# A minibinder against an archaeal methyltransferase

A phenylalanine, projecting from a helix, was the landmark of the binding site on this archaeal SAM-dependent methyltransferase. The starting design, a three-helix minibinder of 66 residues, laid its first two helices against the ring.

Target sequence: MISITYNVNCYRELLNNTIKENDTVIEIGPHTGKYMKNYIKRTCLTVAVDKAVQSENSIKNLKTKNNFKNLKFIRGDARSFETVKKVLDEVKKCDVLCVDMGGGRYPDTVFKVWAVWSGIFKPRDSIIRNRGLGEFIQRARVKDISITRKFDDSGWMETYGRSIPYKLKKQMDEFEFWVDVE

Starting binder: SRREEIIQELIKLVKEVVAIVKEEGAEGILGEVLLMVFRDVAKKYRAGPKELEEAVEEAFRRIAAE

Modelled complex:
Amino acid sequence: MISITYNVNCYRELLNNTIKENDTVIEIGPHTGKYMKNYIKRTCLTVAVDKAVQSENSIKNLKTKNNFKNLKFIRGDARSFETVKKVLDEVKKCDVLCVDMGGGRYPDTVFKVWAVWSGIFKPRDSIIRNRGLGEFIQRARVKDISITRKFDDSGWMETYGRSIPYKLKKQMDEFEFWVDVE
Amino acid sequence: SRREEIIQELIKLVKEVVAIVKEEGAEGILGEVLLMVFRDVAKKYRAGPKELEEAVEEAFRRIAAE
Repeated sequence: MISITYNVNCYRELLNNTIKENDTVIEIGPHTGKYMKNYIKRTCLTVAVDKAVQSENSIKNLKTKNNFKNLKFIRGDARSFETVKKVLDEVKKCDVLCVDMGGGRYPDTVFKVWAVWSGIFKPRDSIIRNRGLGEFIQRARVKDISITRKFDDSGWMETYGRSIPYKLKKQMDEFEFWVDVE
Repeated sequence: SRREEIIQELIKLVKEVVAIVKEEGAEGILGEVLLMVFRDVAKKYRAGPKELEEAVEEAFRRIAAE
């Protein structure tokens, strides 16, 4: 199932209610991660991903203080393939994927990160904290009766994006949008 | 040369992406994973859009010739 929320307490409640015994969990953007102590012990493995030094320091302290041997931290930008590779060294798949980037304010970025990570790690459930995606889904209606394919209630998408050889040039025209130069 | 360094890194990373995507059964998102790689390479080398585009095209040409 794919769950979208914005309120921090609702997000934390969804985490607690969705994560099952012996689940493997990937959490992108936990920041200080203090709320994670509520679920880490029941997981097989929890992998936290954040680019911030403050998050790294806080979560490593959380791991040490609580002796969470099944908590791993990977410092990296979730928009980077190097970060994906580092996580693949720890887990092949996950049961729950959580995405909480940019304080839930950048729906285009959050959706792309979720789409790629969920396609690789194929979670049973995804939890996405994003206001713009929440608004879009609340207001949108599918008006195309030609869409007859039954979609699984999984946490991931089968297809996202276009064929690469021809579309690469067009997507590179968006290059500056994706490259944060200074 | 700088251009050759960029091309060689792209060849390596594109091959890694294709291998991972096939192993994980993620072919449907191959394009988006490749865009992540291009962003990483552009940042590492501070490559502009034109320089990156030319390097990517040459990298794909070389991979296709294998």

That phenylalanine was F81. Below, residues numbered 77 or higher belong to the target, and all others to the binder. Every structure and every shift in binding was computed, and none was measured. Each variant was made from, and compared with, the working design, the best obtained up to that point.

## E24Q and M36F

E24, on the first helix, touched the target's K92, K93 and K122, while M36, on the second, lay against R79, S80, F81 and V116. In the model, binding moved sharply upward after these changes, and the variant became the working design.

Q24 gave up a salt bridge to K93 but rested on L88 and I120 and hydrogen-bonded to the backbone of K92 and I120. F36 kept the methionine's partners and added V84 and W178. Both plausibly fitted this largely nonpolar surface more closely, though their shares could not be separated.

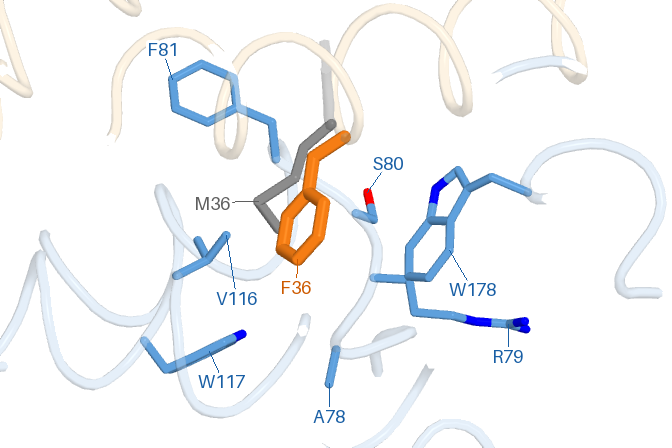
M36F amid the target's R79, F81, V116 and W178, with the old side chain gray, the new one orange and target residues blue. These views use one predicted model apiece and draw its polar contacts as dashes; the discussion ignores those that don't recur across predictions.

## E32L and R39W

On the second helix, E32 formed a salt bridge with R162, and R39 formed one with D77 while leaning on R79 and W178. Were the binder to adopt both changes, the predicted result would be a severe loss of binding.

The variant could not be placed reliably on the target, so no contacts were available to explain the loss.

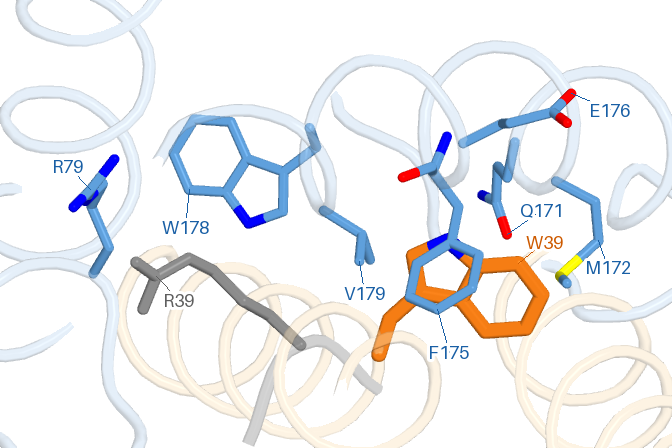
R39W near the target's R79, F175 and W178, with the variant superimposed on the earlier design's pose.

## V17W and K43R

V17, on the first helix, touched F81, and K43, on the second, only grazed D77 and E182. Following these changes, predicted binding was greatly reduced.

W17 spread across F81, V84, K85 and L88, while the binder's I20 and V33 lost their hold on F81. R43 approached the similarly charged R79. Crowding, repulsion or both may have been responsible.

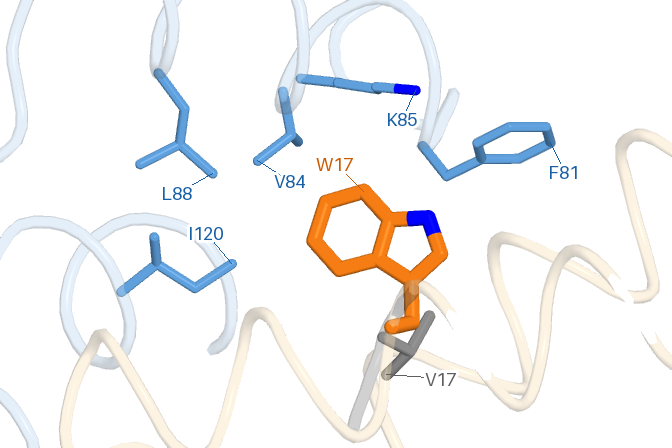
V17W beside the target's F81, V84, K85 and L88.

## A26V and E27K

In the loop after the first helix, A26 brushed G119, I120 and E158, and E27 had no lasting partner. By the calculation, the pair appeared to compromise binding.

V26 settled on G119, K27 remained free, and the binder's E32 lost its salt bridge to R162. Added bulk or reversed charge in the loop may have disturbed neighboring contacts.

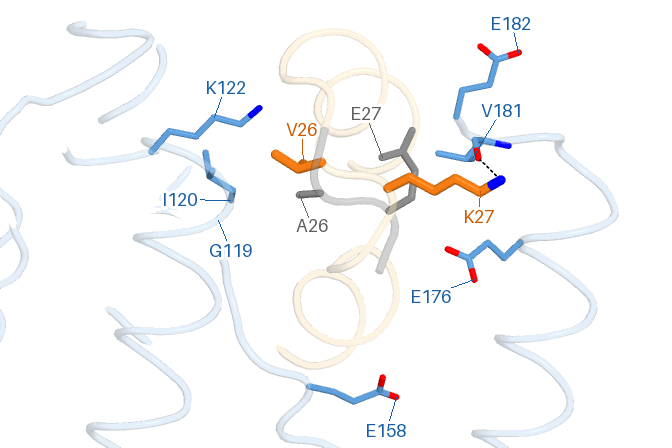
A26V and E27K with the target's G119, I120, K122 and E158.

## V33L and L35Q

On the second helix, V33 lay against F81 and L35 against Q171. On evaluation, this variant was predicted to bind more strongly than the working design, and it took over that role.

L33 reached I120 as well as F81, whereas Q35 made no persistent contact. The binder's L13 and E16 also closed on F81. Leucine's extra reach probably helped to link two hydrophobic patches, although neither change was tested alone.

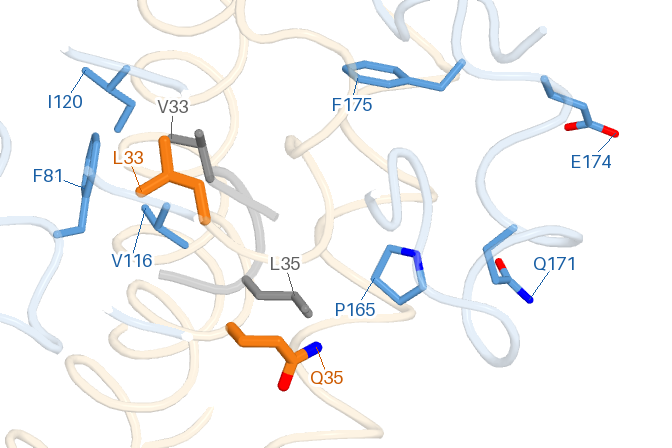
V33L and L35Q with the target's F81, I120 and Q171.

## E16Y and E57R

E16, on the first helix, touched F81 and paired with the charge of K85, while E57, on the third, skimmed L168 and Q171. Modelled binding moved downward.

Y16 lay against F81 and K85 without the salt bridge, R57 hydrogen-bonded to the backbone of M172, and the binder shifted. The new contacts perhaps failed to repay the lost ion pair.

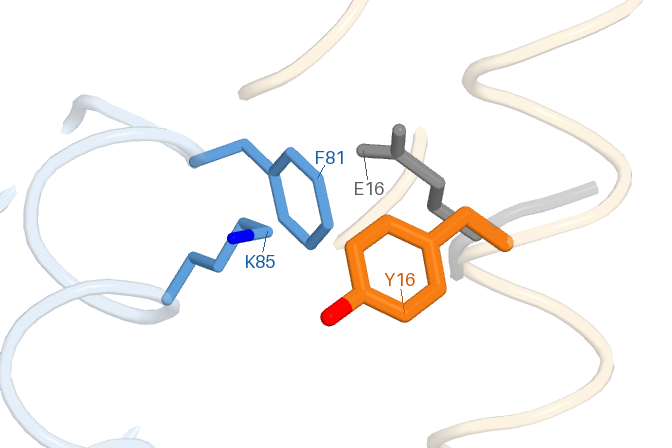
E16Y beside the target's F81 and K85.

## E32D and I63L

E32 now rested against R162, and I63, on the third helix, had no regular partner. With both changes in place, the expected result was essentially no change in binding.

D32 formed a salt bridge and backbone hydrogen bonds with R162, while L63 stayed unengaged. Such polar bonds may gain little because they replace bonds to water.

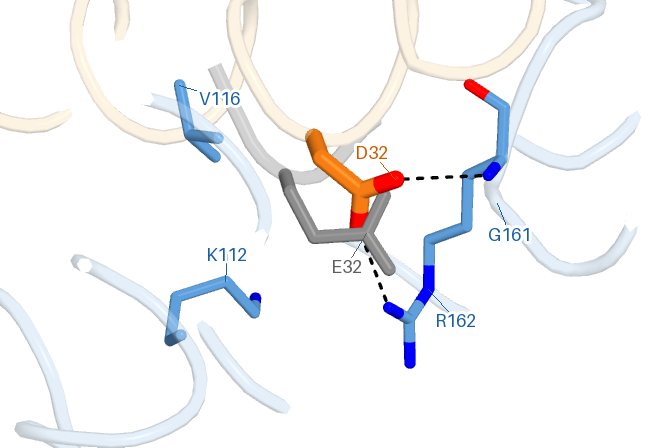
E32D near the target's G161 and R162.

## I20K and A26G

I20, on the first helix, covered F81 and L88, and A26 in the loop now lay on I120. After these changes, computed binding was reduced.

K20 kept L88 but lost F81 and brought its positive charge near K92. G26 made only glancing contacts, and the adjacent G25 lost its hydrogen bond to K122. Poorer packing, repulsion and a looser loop could each have contributed.

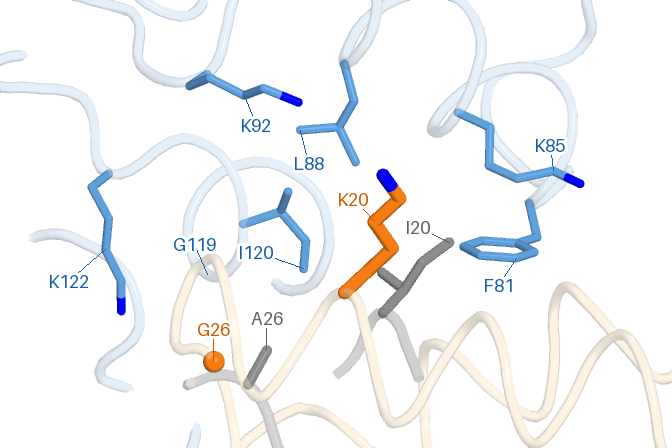
I20K and A26G with the target's F81, L88, K92 and I120.

## R39F and I63L

R39 paired with D77 but also pressed against the positive R79, while I63 lay clear of the target. In the prediction, these changes appeared neutral.

F39 lay across D77, R79 and S80, and L63 again found no partner. New packing and relief from repulsion may have offset the missing salt bridge.

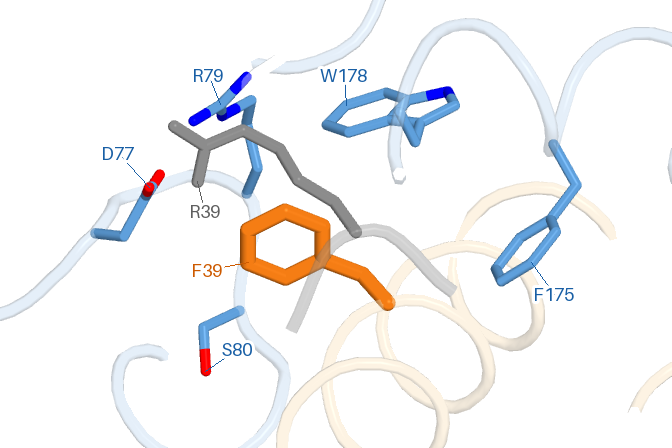
R39F beside the target's D77, R79 and S80.

## L13R and F60N

L13, on the first helix, touched F81, and F60, on the third, sat among L168, Q171, M172 and W178. This variant was computed to bind about as strongly as the working design.

R13 kept F81 and gained a salt bridge to E82, albeit near the positive K85. The binder shifted, bringing N60 against P165 and L168. Fresh contacts from its L34, F38 and E53 possibly compensated for the lost ring.

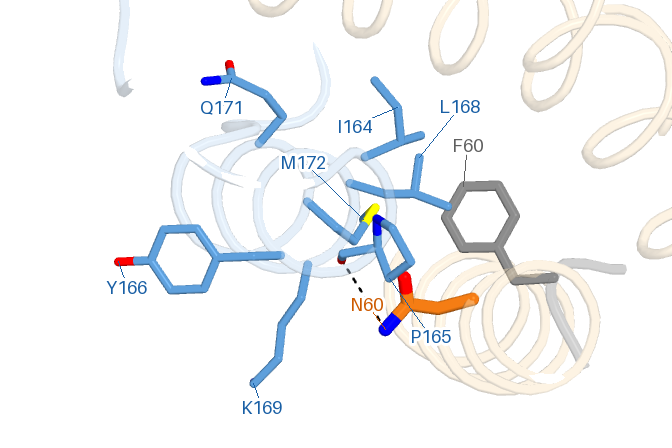
F60N among the target's P165, L168, Q171 and M172.

## K22M and L33W

K22, on the first helix, scarcely reached V179, while L33 spanned F81 and I120. According to the model, binding moved steeply downward.

M22 held no stable contact. W33 added V84, V116 and W117 to the leucine's partners, but the binder's F36 lost S80 and F81, and L13 also lost F81. The indole seemed too large to fit without displacing its neighbors.

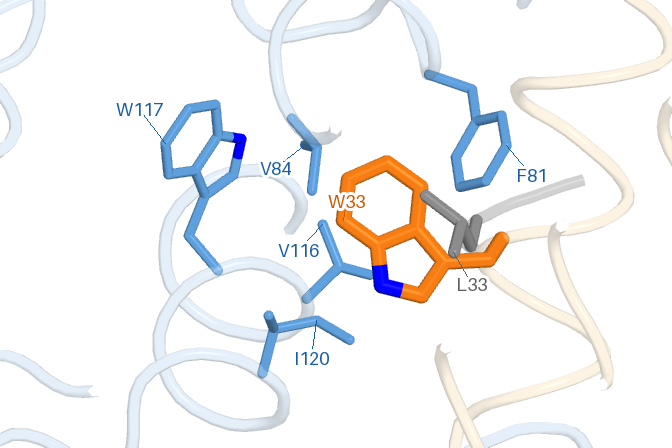
L33W amid the target's F81, V84, V116, W117 and I120.

## A26H and G31I

A26 rested on I120, and G31, on the second helix, lightly met I164. Were the binder to take on this pair, a large loss of binding would be expected.

H26 left I120 and only grazed E158, while I31 lay against I164. The binder's Q24 lost L88, and G25 lost its bond to K122. Either larger side chain may have pried the loop from its seat.

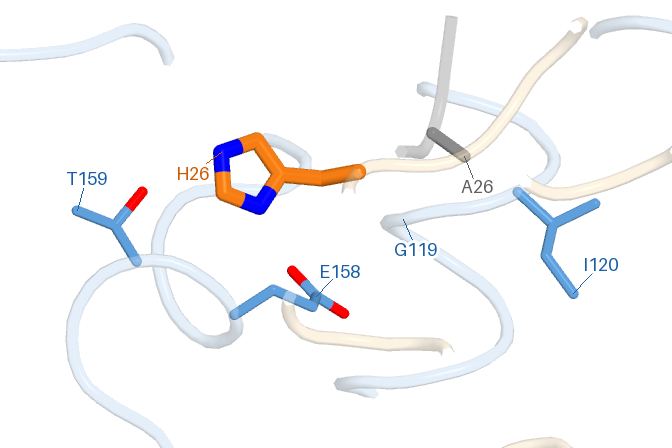
A26H near the target's G119, I120 and E158.

## V17I and V18I

On the first helix, V17 contacted F81, and V18 made slight contact with F175. Following the two changes, predicted binding was reduced.

I17 still touched F81, and I18 packed against F175. These contacts did not explain the decline.

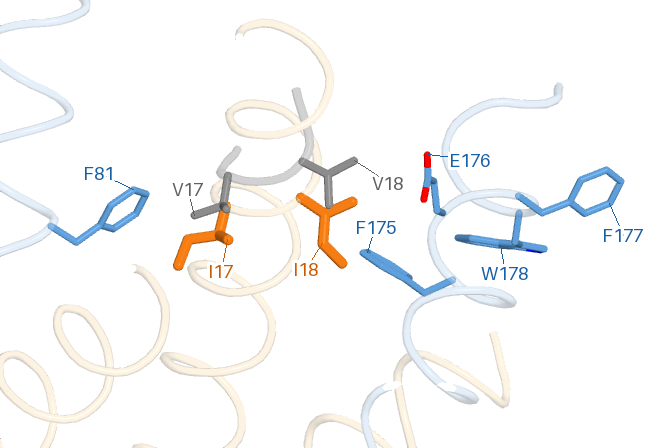
V17I and V18I with the target's F81 and F175.

## R39Q and I63L

R39 lay between the attraction of D77 and the repulsion of R79, and I63 stood outside the interface. As modelled, the changes appeared neutral for binding.

Q39 merely brushed R79, and L63 remained free. The arginine's favorable and unfavorable interactions may therefore have roughly cancelled.

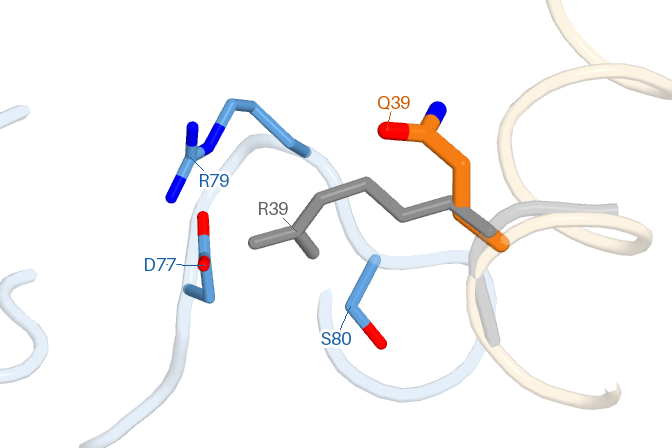
R39Q beside the target's D77, R79 and S80.

## L30A and F38G

Neither L30 nor F38, both on the second helix, consistently touched the target. When evaluated, the variant had about the same predicted binding as the working design.

A30 just reached I164, and G38 had no partner, suggesting that neither position contributed much directly.

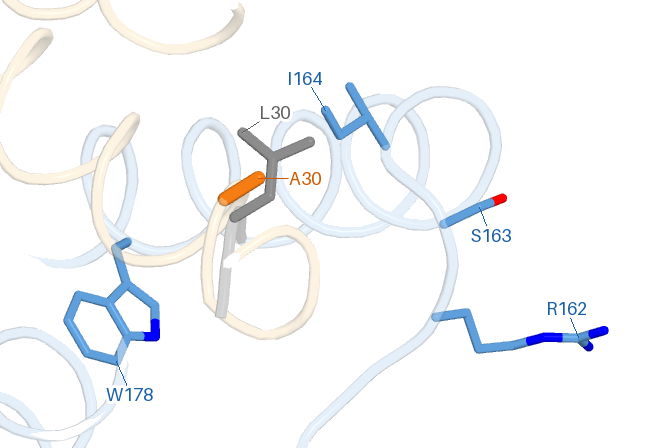
L30A near the target's R162, S163 and I164.

## The resulting design

The best design carried E24Q, V33L, L35Q and M36F. Its interface was modelled with confidence, and it was predicted to bind far better than the start.

Final binder: SRREEIIQELIKLVKEVVAIVKEQGAEGILGELLQFVFRDVAKKYRAGPKELEEAVEEAFRRIAAE

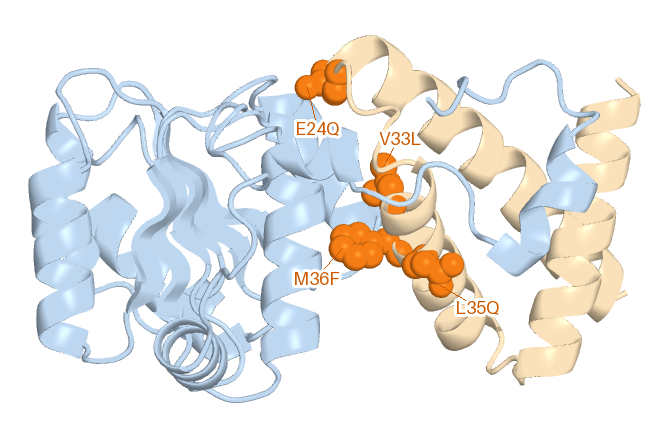
The whole final complex, with the target pale blue, the binder pale orange and side chains that differ from the start as orange spheres.

## What the target asks of a binder

The predictions favored a closely fitted hydrophobic cover over the target's F81 and nearby V84, L88, V116 and I120. The binder supplied it with valine at 17, isoleucine at 20, leucine at 33 and phenylalanine at 36. Around this core, Q24 offered a neutral amide to the target's backbone, A26 fitted a small side chain against I120, E16 paired with K85, and D40 hydrogen-bonded to S80. Positions 13, 30, 38, 39, 60 and 63 accepted some substitutions, and 32 accepted a shorter acid.

Because the changes came in pairs, the cautions about single positions remain inferences. The predictions disfavored variants with larger residues at 17, tryptophan at 33, lysine at 20, tyrosine at 16, any tested replacement for A26, or E32L combined with R39W. Above all, they favored side chains that filled the space around F81 while leaving their neighbors in contact with it.